Q: What is the starting design, and how does it sit on its target?

The target, small ribosomal subunit protein bS6 from the Patescibacteria group: MRKYRLILVLKSDIKKEEKQKLLDDVKKWAGKISEEKVEEIGEKKFAYTIKHEKKGDYVMIRFSSERVEGDLEKRILMQNSVLRHLLIRD

The starting nanobody: QVQLVESGGGLVQAGGSLRLSCAVSGRTFSRYHIGWFRQAPGKEREFVAGIISRGGETYVADSAKGRFTISRDNAKNSVYLQMDSLKPEDTALYYCAAIQTYGLIDEPLWQFSNYWGQGTQVTVSS

Folding the sequences together gives this model.
Amino acid sequence: MRKYRLILVLKSDIKKEEKQKLLDDVKKWAGKISEEKVEEIGEKKFAYTIKHEKKGDYVMIRFSSERVEGDLEKRILMQNSVLRHLLIRD
Amino acid sequence: QVQLVESGGGLVQAGGSLRLSCAVSGRTFSRYHIGWFRQAPGKEREFVAGIISRGGETYVADSAKGRFTISRDNAKNSVYLQMDSLKPEDTALYYCAAIQTYGLIDEPLWQFSNYWGQGTQVTVSS
């Protein structure tokens, strides 16, 4: 079992229901995971401006897994509400 | 594991230049995005510049744009921060950080890195 941190930077205007559905989908796309915990980090301004966005809503999902599904990040990249993501294996 | 060691800090007059180095241990250097951060006393750590793995794309914070340049030398497992036109407000402890990830990374995400150096002090006198 390995511990992971998945950080998502979401559009700051994402609707609450859309955000919850996205988080549920991401946990599902990760495959067999355990000990998952969602940490709301909150809205943060970017240190540099790229592509018209100056801020985002940061969320971290901590979880344990033997092997994260290989298409997790590809599916995240398809989500219009996700500005950036980072998957870290601790 | 990866270890990062910063060097090149020191005392310099306003308008002067310094070159910081970040030496990264091991064969995994080419897999890491490397970022420079700084922290002045009583302030939060802030992003300065970053360089992504392999392709070498760079990002520079607005406060340093036009003055600081980041580069990497894969043969020496090192990343450099060239700091020109230094100002007293650039005074801080400068850290490098390493992160391995799939996909693109920008400034908001380097702060979540597992690997940080101990820092090198830069002091800019007026």
């Amino acid at each position: 079992m390995r511990k992971y941190r998945l950080i998502l930077v979401l559009k700051s205007d994402i609707k609450k229901e859309e955000k919850q559905k996205l988080l549920d989908d991401v946990k599902k796309w990760a495959g067999k995971i355990s000990e998952e915990k969602v940490e709301e980090i909150g809205e943060k301004k970017f240190a540099y401006t790229i592509k018209h966005e100056k801020k985002g809503d940061y969320v971290m999902i901590r979880f344990s897994s033997e092997r994260v599904e290989g298409d997790l990040e590809k599916r995240i990249l398809m989500q219009n509400s996700v500005l950036r993501h980072l998957l870290i294996r601790d | 594991q990866v270890q990062l060691v910063e060097s090149g800090g020191g005392l310099v007059q306003a308008g002067g230049s310094l070159r910081l180095s970040c030496a990264v241990s091991g064969r995994t250097f080419s897999r890491y995005h490397i970022g420079w951060f700084r922290q002045a006393p009583g302030k939060e750590r802030e992003f300065v510049a970053g360089i992504i793995s392999r392709g070498g794309e760079t990002y520079v914070a607005d406060s340093a744009k036009g003055r600081f340049t980041i580069s990497r030398d894969n043969a020496k497992n090192s990343v450099y921060l060239q700091m020109d036109s230094l100002k007293p407000e650039d005074t801080a402890l400068y850290y490098c950080a390493a992160i391995q990830t799939y996909g693109l990374i920008d400034e908001p995400l380097w702060q979540f890195s597992n690997y940080w150096g101990q820092g090198t002090q830069v002091t800019v006198s007026s």

A: It has no reliably predicted position on the target. All structures and binding outcomes here are computer predictions, not measurements. Residues are numbered sequentially along each chain, not by an antibody scheme.

Q: The first mutant has T28P in CDR1, with G103S and P108D in CDR3. What happens?

A: It is expected to be a stronger binder, and becomes the incumbent, the design that later mutants build on. A defined pose appears. The binder's Ser103 rests against target Leu86 and hydrogen-bonds to Glu73 and the Leu87 backbone. Its Asp108 lies against target Phe46 and hydrogen-bonds to the Ala47 backbone, while Pro28 makes no lasting contact. The new polar side chains plausibly anchor CDR3, though their separate contributions are unknown.

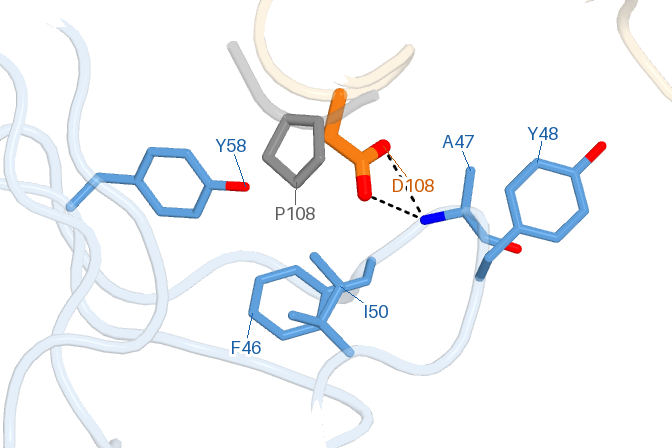
P108D near target Phe46, Ala47 and Tyr48, with the old side chain gray, the new one orange and target residues blue. Throughout, dashed lines are the polar contacts of just the one model drawn; the discussion ignores those that don't recur across predictions.

Q: What about L104F with D108K, both in CDR3?

A: The predicted effect is strongly negative, so the incumbent stays. Leu104 only grazes target His85 and Leu86, whereas Asp108 has that hydrogen bond to the Ala47 backbone. The mutant has no dependable pose. Lysine reverses the charge and cannot accept a hydrogen bond, a possible cause, although the bulkier Phe104 may contribute.

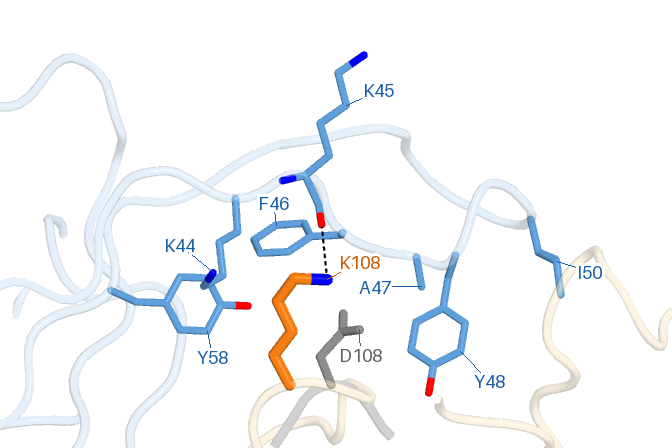
D108K beside target Lys44, Phe46, Ala47 and Tyr48.

Q: And H33S in CDR1 with S113A in CDR3?

A: The pair is computed to be favorable, and both substitutions join the incumbent. Position 33 has no persistent target contact before or after, and Ala113 gives up serine's faint touch on target Arg5. Elsewhere, the binder's Gln100 settles against target Arg89, its Arg31 approaches that same positive residue, and its Ile99 leaves target Leu86. These contacts do not clearly explain the gain.

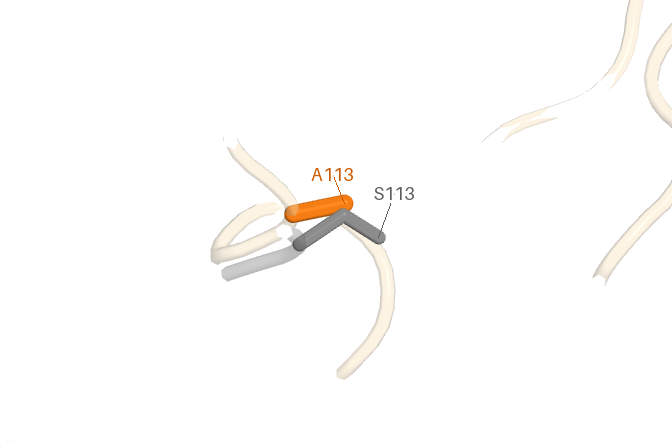
S113A, with no target residue near enough to be drawn.

Q: How does T101K with F112L fare in CDR3?

A: This mutant is expected to be a much weaker binder. In the incumbent, Thr101 sits on target Leu86 and hydrogen-bonds to the Leu87 backbone. Phe112 covers target Ile7, Ile41, Tyr58 and Met60, while its backbone hydrogen-bonds to Arg5. With the substitutions, the pose becomes uncertain. Lysine may be too long for the threonine's place, and leucine may cover that hydrophobic patch poorly.

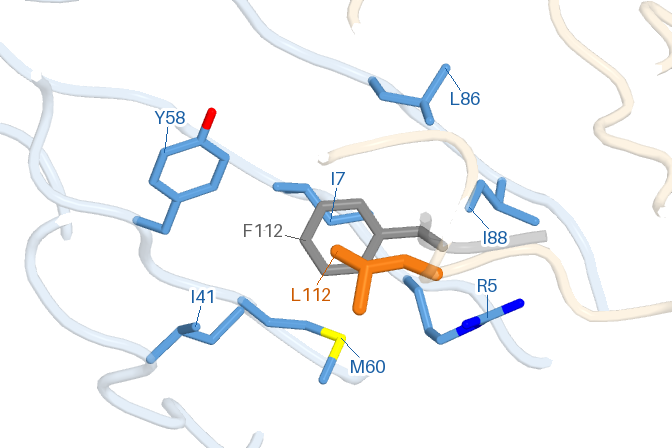
F112L among target Ile7, Ile41, Tyr58 and Met60.

Q: What comes of I99G, E107F and L109R, all in CDR3?

A: Together they are computed to be highly unfavorable. Ile99 normally leans on target Ile88 and Leu109 on Leu86, while Glu107 just brushes Ala47 and Tyr48. No clear placement remains. Glycine removes a hydrophobic side chain and arginine brings charge to a nonpolar contact, so either could be responsible.

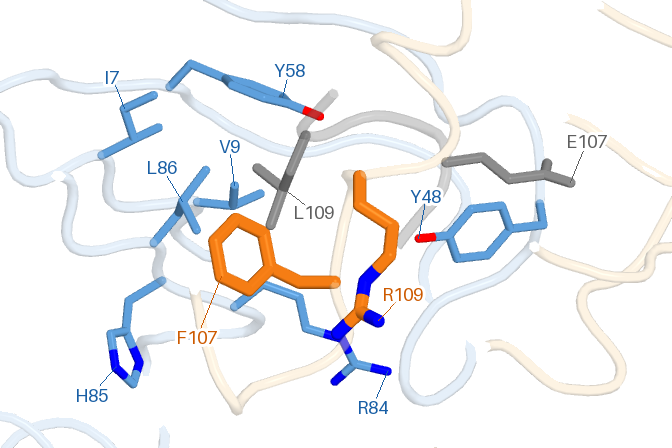
L109R and E107F near target Tyr48, Tyr58, Arg84 and Leu86.

Q: Suppose CDR3 takes F112K and N114D?

A: The predicted effect is large and negative. Lysine replaces the ring on the target's hydrophobic patch, and aspartate replaces an asparagine at the edge of target Arg5 and Asp90. The mutant cannot be placed reliably. Burying lysine's charge would be costly, and Asp114 might also repel Asp90.

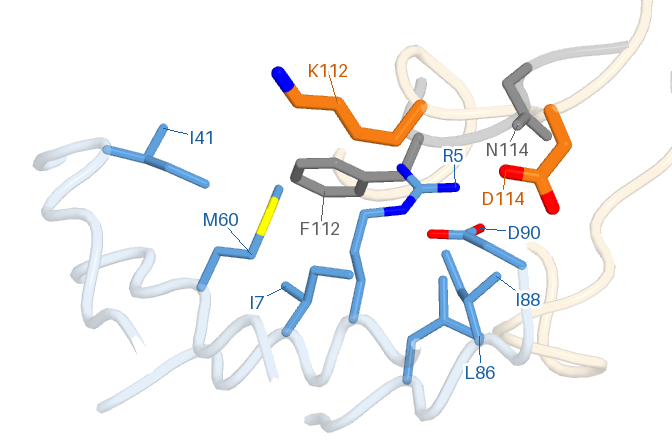
F112K and N114D, laid onto the earlier design's pose, near target Arg5, Ile7, Ile88 and Asp90.

Q: What do T101L and L109W do in that loop?

A: They are computed to be very unfavorable. Both original residues contact target Leu86, and their replacements leave no settled pose. Leucine lacks threonine's hydroxyl and tryptophan needs far more room than leucine, suggesting that extra hydrophobic bulk is no substitute for fit.

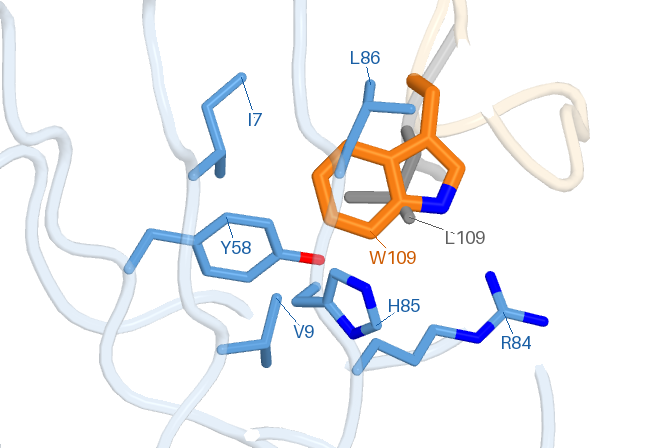
L109W near target Val9, Tyr58, His85 and Leu86.

Q: How about R31K in CDR1 with I105F in CDR3?

A: A far weaker binder is expected. Arg31 lies near target Arg89, and lysine retains that like charge. Ile105 rests on target Leu86, where a rigid ring might fit badly. The predicted pose is no longer trustworthy, so that explanation is tentative.

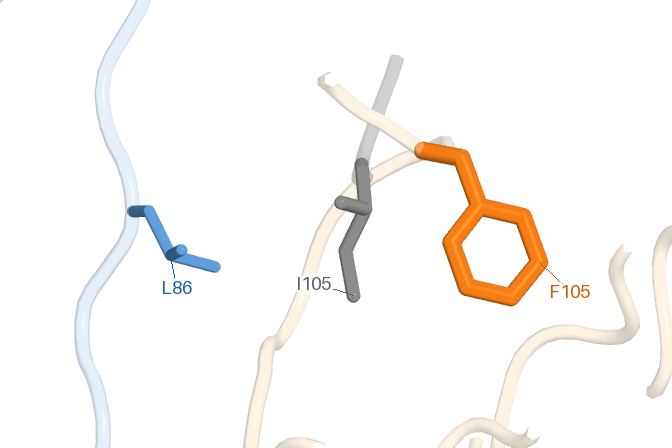
I105F, laid onto the earlier design's pose, beside target Leu86.

Q: And the CDR3 pair L104R and L109F?

A: The predicted effect is negative, though a pose survives. Arg104 skims target His85, as leucine does, and also Leu86. Phe109 extends leucine's contact with Leu86 to Val9, Arg84 and His85, but the binder's Ile105 loses its own contact with Leu86. The ring may displace its neighbor, so wider contact need not improve predicted binding.

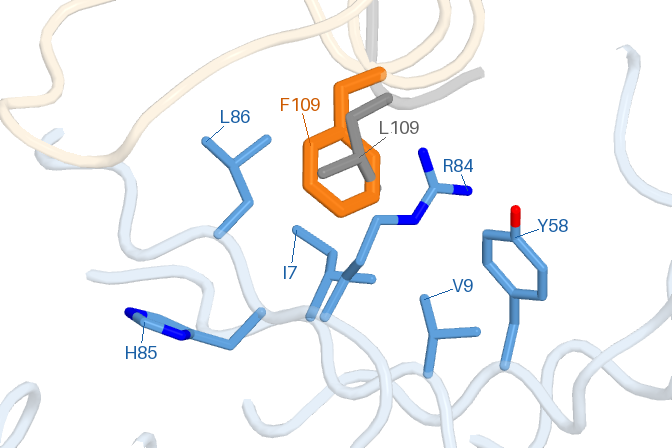
L109F beside target Val9, Arg84, His85 and Leu86.

Q: What happens with Q100Y, S103Q and Q111W in CDR3?

A: The combination is computed to be strongly unfavorable. Gln100 lies along target Arg89, with a hydrogen bond between their backbones. Ser103 bonds to target Glu73 and Leu87, and Gln111 lightly touches Lys44 and Tyr58. All the replacements are larger, and the pose loses definition. Glutamine may overreach where serine fits, but the aromatic rings could also interfere.

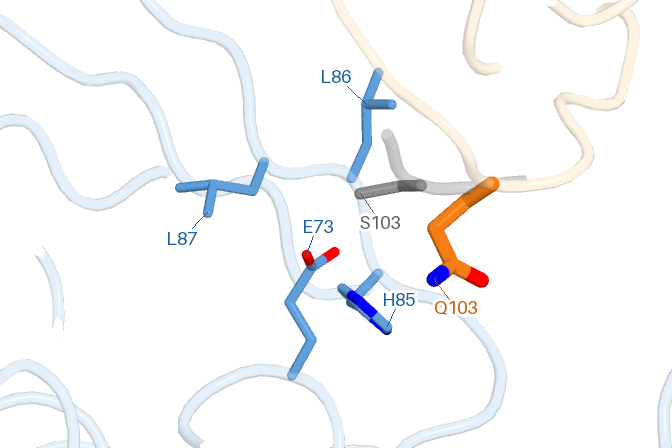
S103Q near target Glu73, His85, Leu86 and Leu87.

Q: How do T101S and F112I compare with the incumbent?

A: The mutant is expected to bind much more weakly, and has no convincing pose. Serine keeps a hydroxyl but drops threonine's methyl group near target Leu86. Isoleucine keeps position 112 hydrophobic but lacks the flat ring against target Ile7 and Tyr58. Shape appears to matter at one or both positions.

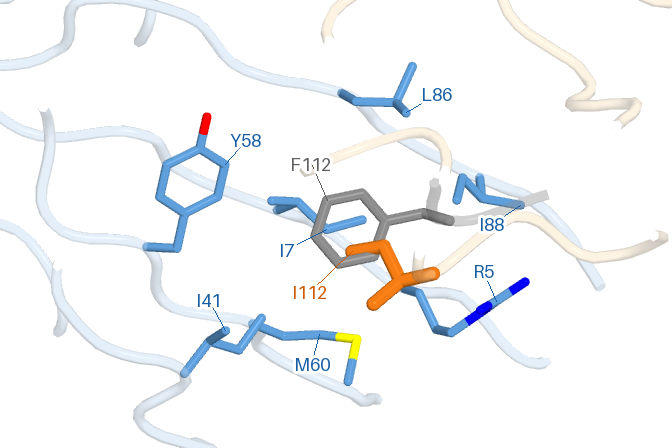
F112I among target Ile7, Ile41, Tyr58 and Met60.

Q: What about D108S with L109I?

A: Their predicted effect is sharply negative. Asp108 hydrogen-bonds to the target's Ala47 backbone and Leu109 meets Leu86, but the mutant's position is unresolved. Serine is shorter and uncharged, while isoleucine branches nearer the backbone, and either could disturb this part of CDR3.

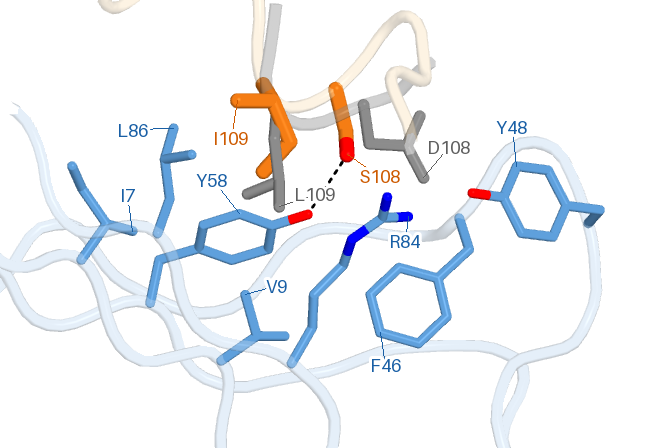
L109I and D108S near target Phe46, Tyr48, Tyr58 and Leu86.

Q: And R27K in CDR1, combined with L104R and F112K?

A: This is computed to be very unfavorable, with no reliable pose. Arg27 and Leu104 make only glancing contacts, with target Asp90 and His85 respectively. Since an earlier mutant carrying L104R keeps its pose, suspicion falls mainly on exchanging Phe112 for a charge on the hydrophobic patch.

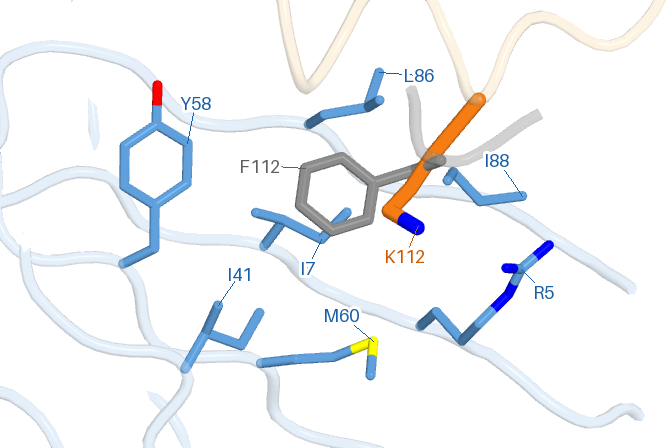
F112K among target Ile7, Ile41, Tyr58 and Met60.

Q: What follows from S103G and D106I in CDR3?

A: A much weaker binder is expected. Returning to glycine removes the hydroxyl that can bond to target Glu73, and isoleucine cannot reproduce Asp106's salt bridge with target Arg84. Losing either polar anchor could explain why the mutant finds no definite position.

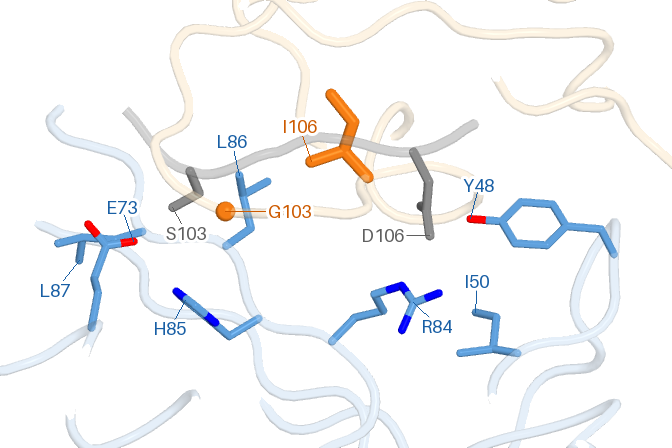
S103G and D106I near target Glu73, Arg84, Leu86 and Leu87.

Q: How does D108S fare alongside F112M?

A: The predicted effect is heavily negative, and the pose is indeterminate. Asp108's bond to the target's Ala47 backbone is again at stake, and flexible methionine may cover the hydrophobic patch less well than phenylalanine. D108S also fares poorly with L109I, so methionine cannot be singled out.

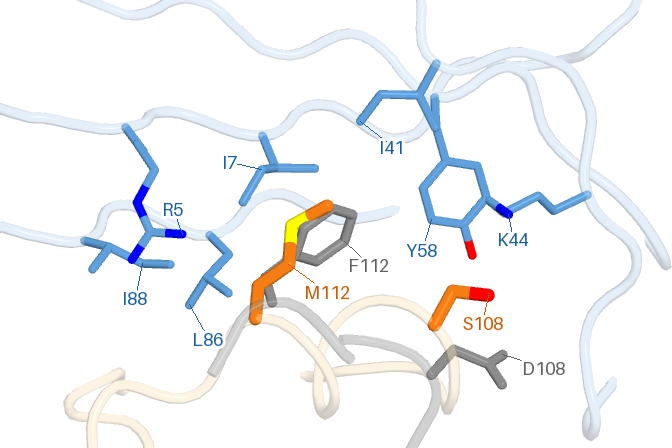
F112M and D108S near target Ile7, Ile41, Lys44 and Tyr58.

Q: What do Y102D and N114P do in CDR3?

A: This mutant is expected to be a much stronger binder, and becomes the incumbent. Tyr102 has no consistent target contact, and Asp102 only brushes target Glu73, which explains little. Pro114 trades asparagine's marginal contacts with target Arg5 and Asp90 for a seat on Ile88, and the binder's Tyr115 now meets Asp90. Proline may add nonpolar contact while stiffening the loop, but the credit belongs to the pair.

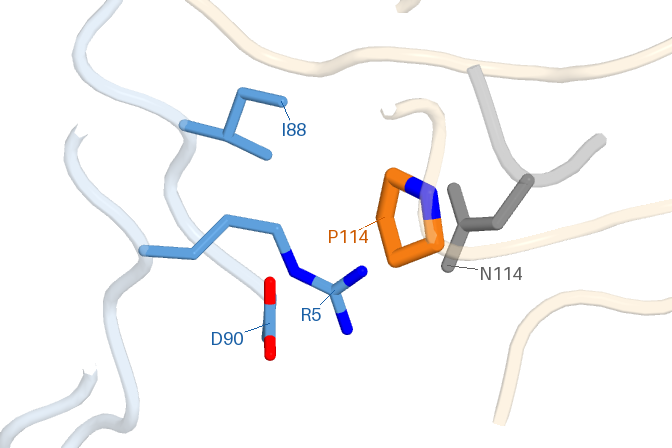
N114P beside target Arg5, Ile88 and Asp90.

Q: Which design is best overall?

A: That last mutant, which carries T28P, H33S, Y102D, G103S, P108D, S113A and N114P. It has a confidently predicted interface and is expected to be a far stronger binder than the starting nanobody.

Its sequence: QVQLVESGGGLVQAGGSLRLSCAVSGRPFSRYSIGWFRQAPGKEREFVAGIISRGGETYVADSAKGRFTISRDNAKNSVYLQMDSLKPEDTALYYCAAIQTDSLIDEDLWQFAPYWGQGTQVTVSS

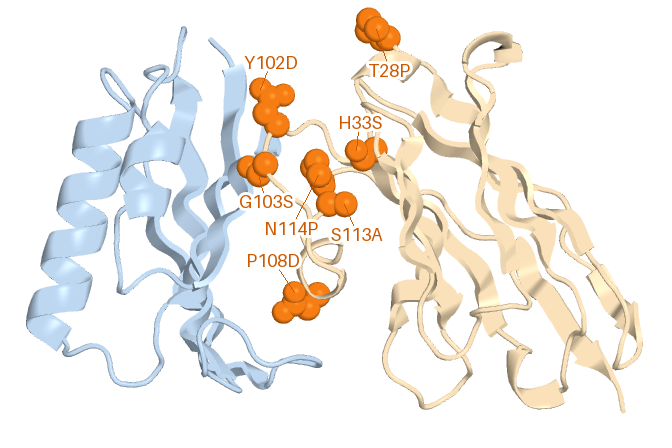
The whole final complex, with the target pale blue, the binder pale orange and side chains that differ from the start as orange spheres.

Q: What does this target want from a binder?

A: The predictions favor a CDR3 lying across the target's strands with closely fitted nonpolar side chains. The binder's Phe112 covers target Ile7, Ile41, Tyr58 and Met60. Its Thr101, Ile105 and Leu109 gather around target Leu86, while its Ile99 and Pro114 meet Ile88.

They also favor compact polar anchors: binder Ser103 with target Glu73, Asp106 with Arg84, and Asp108, which in the final design hydrogen-bonds to Tyr58. The target's backbone offers further hydrogen bonds, at Leu87 to the binder's Thr101 and Ser103, at Arg89 to its Gln100, and at Asp90 to its Arg27.

The predictions argue against replacing Phe112 with aliphatic or charged residues, adding bulk or charge around target Leu86, and removing the aspartates at binder positions 106 and 108. Since every mutant combines substitutions, these preferences are inferences, best supported where several mutants agree.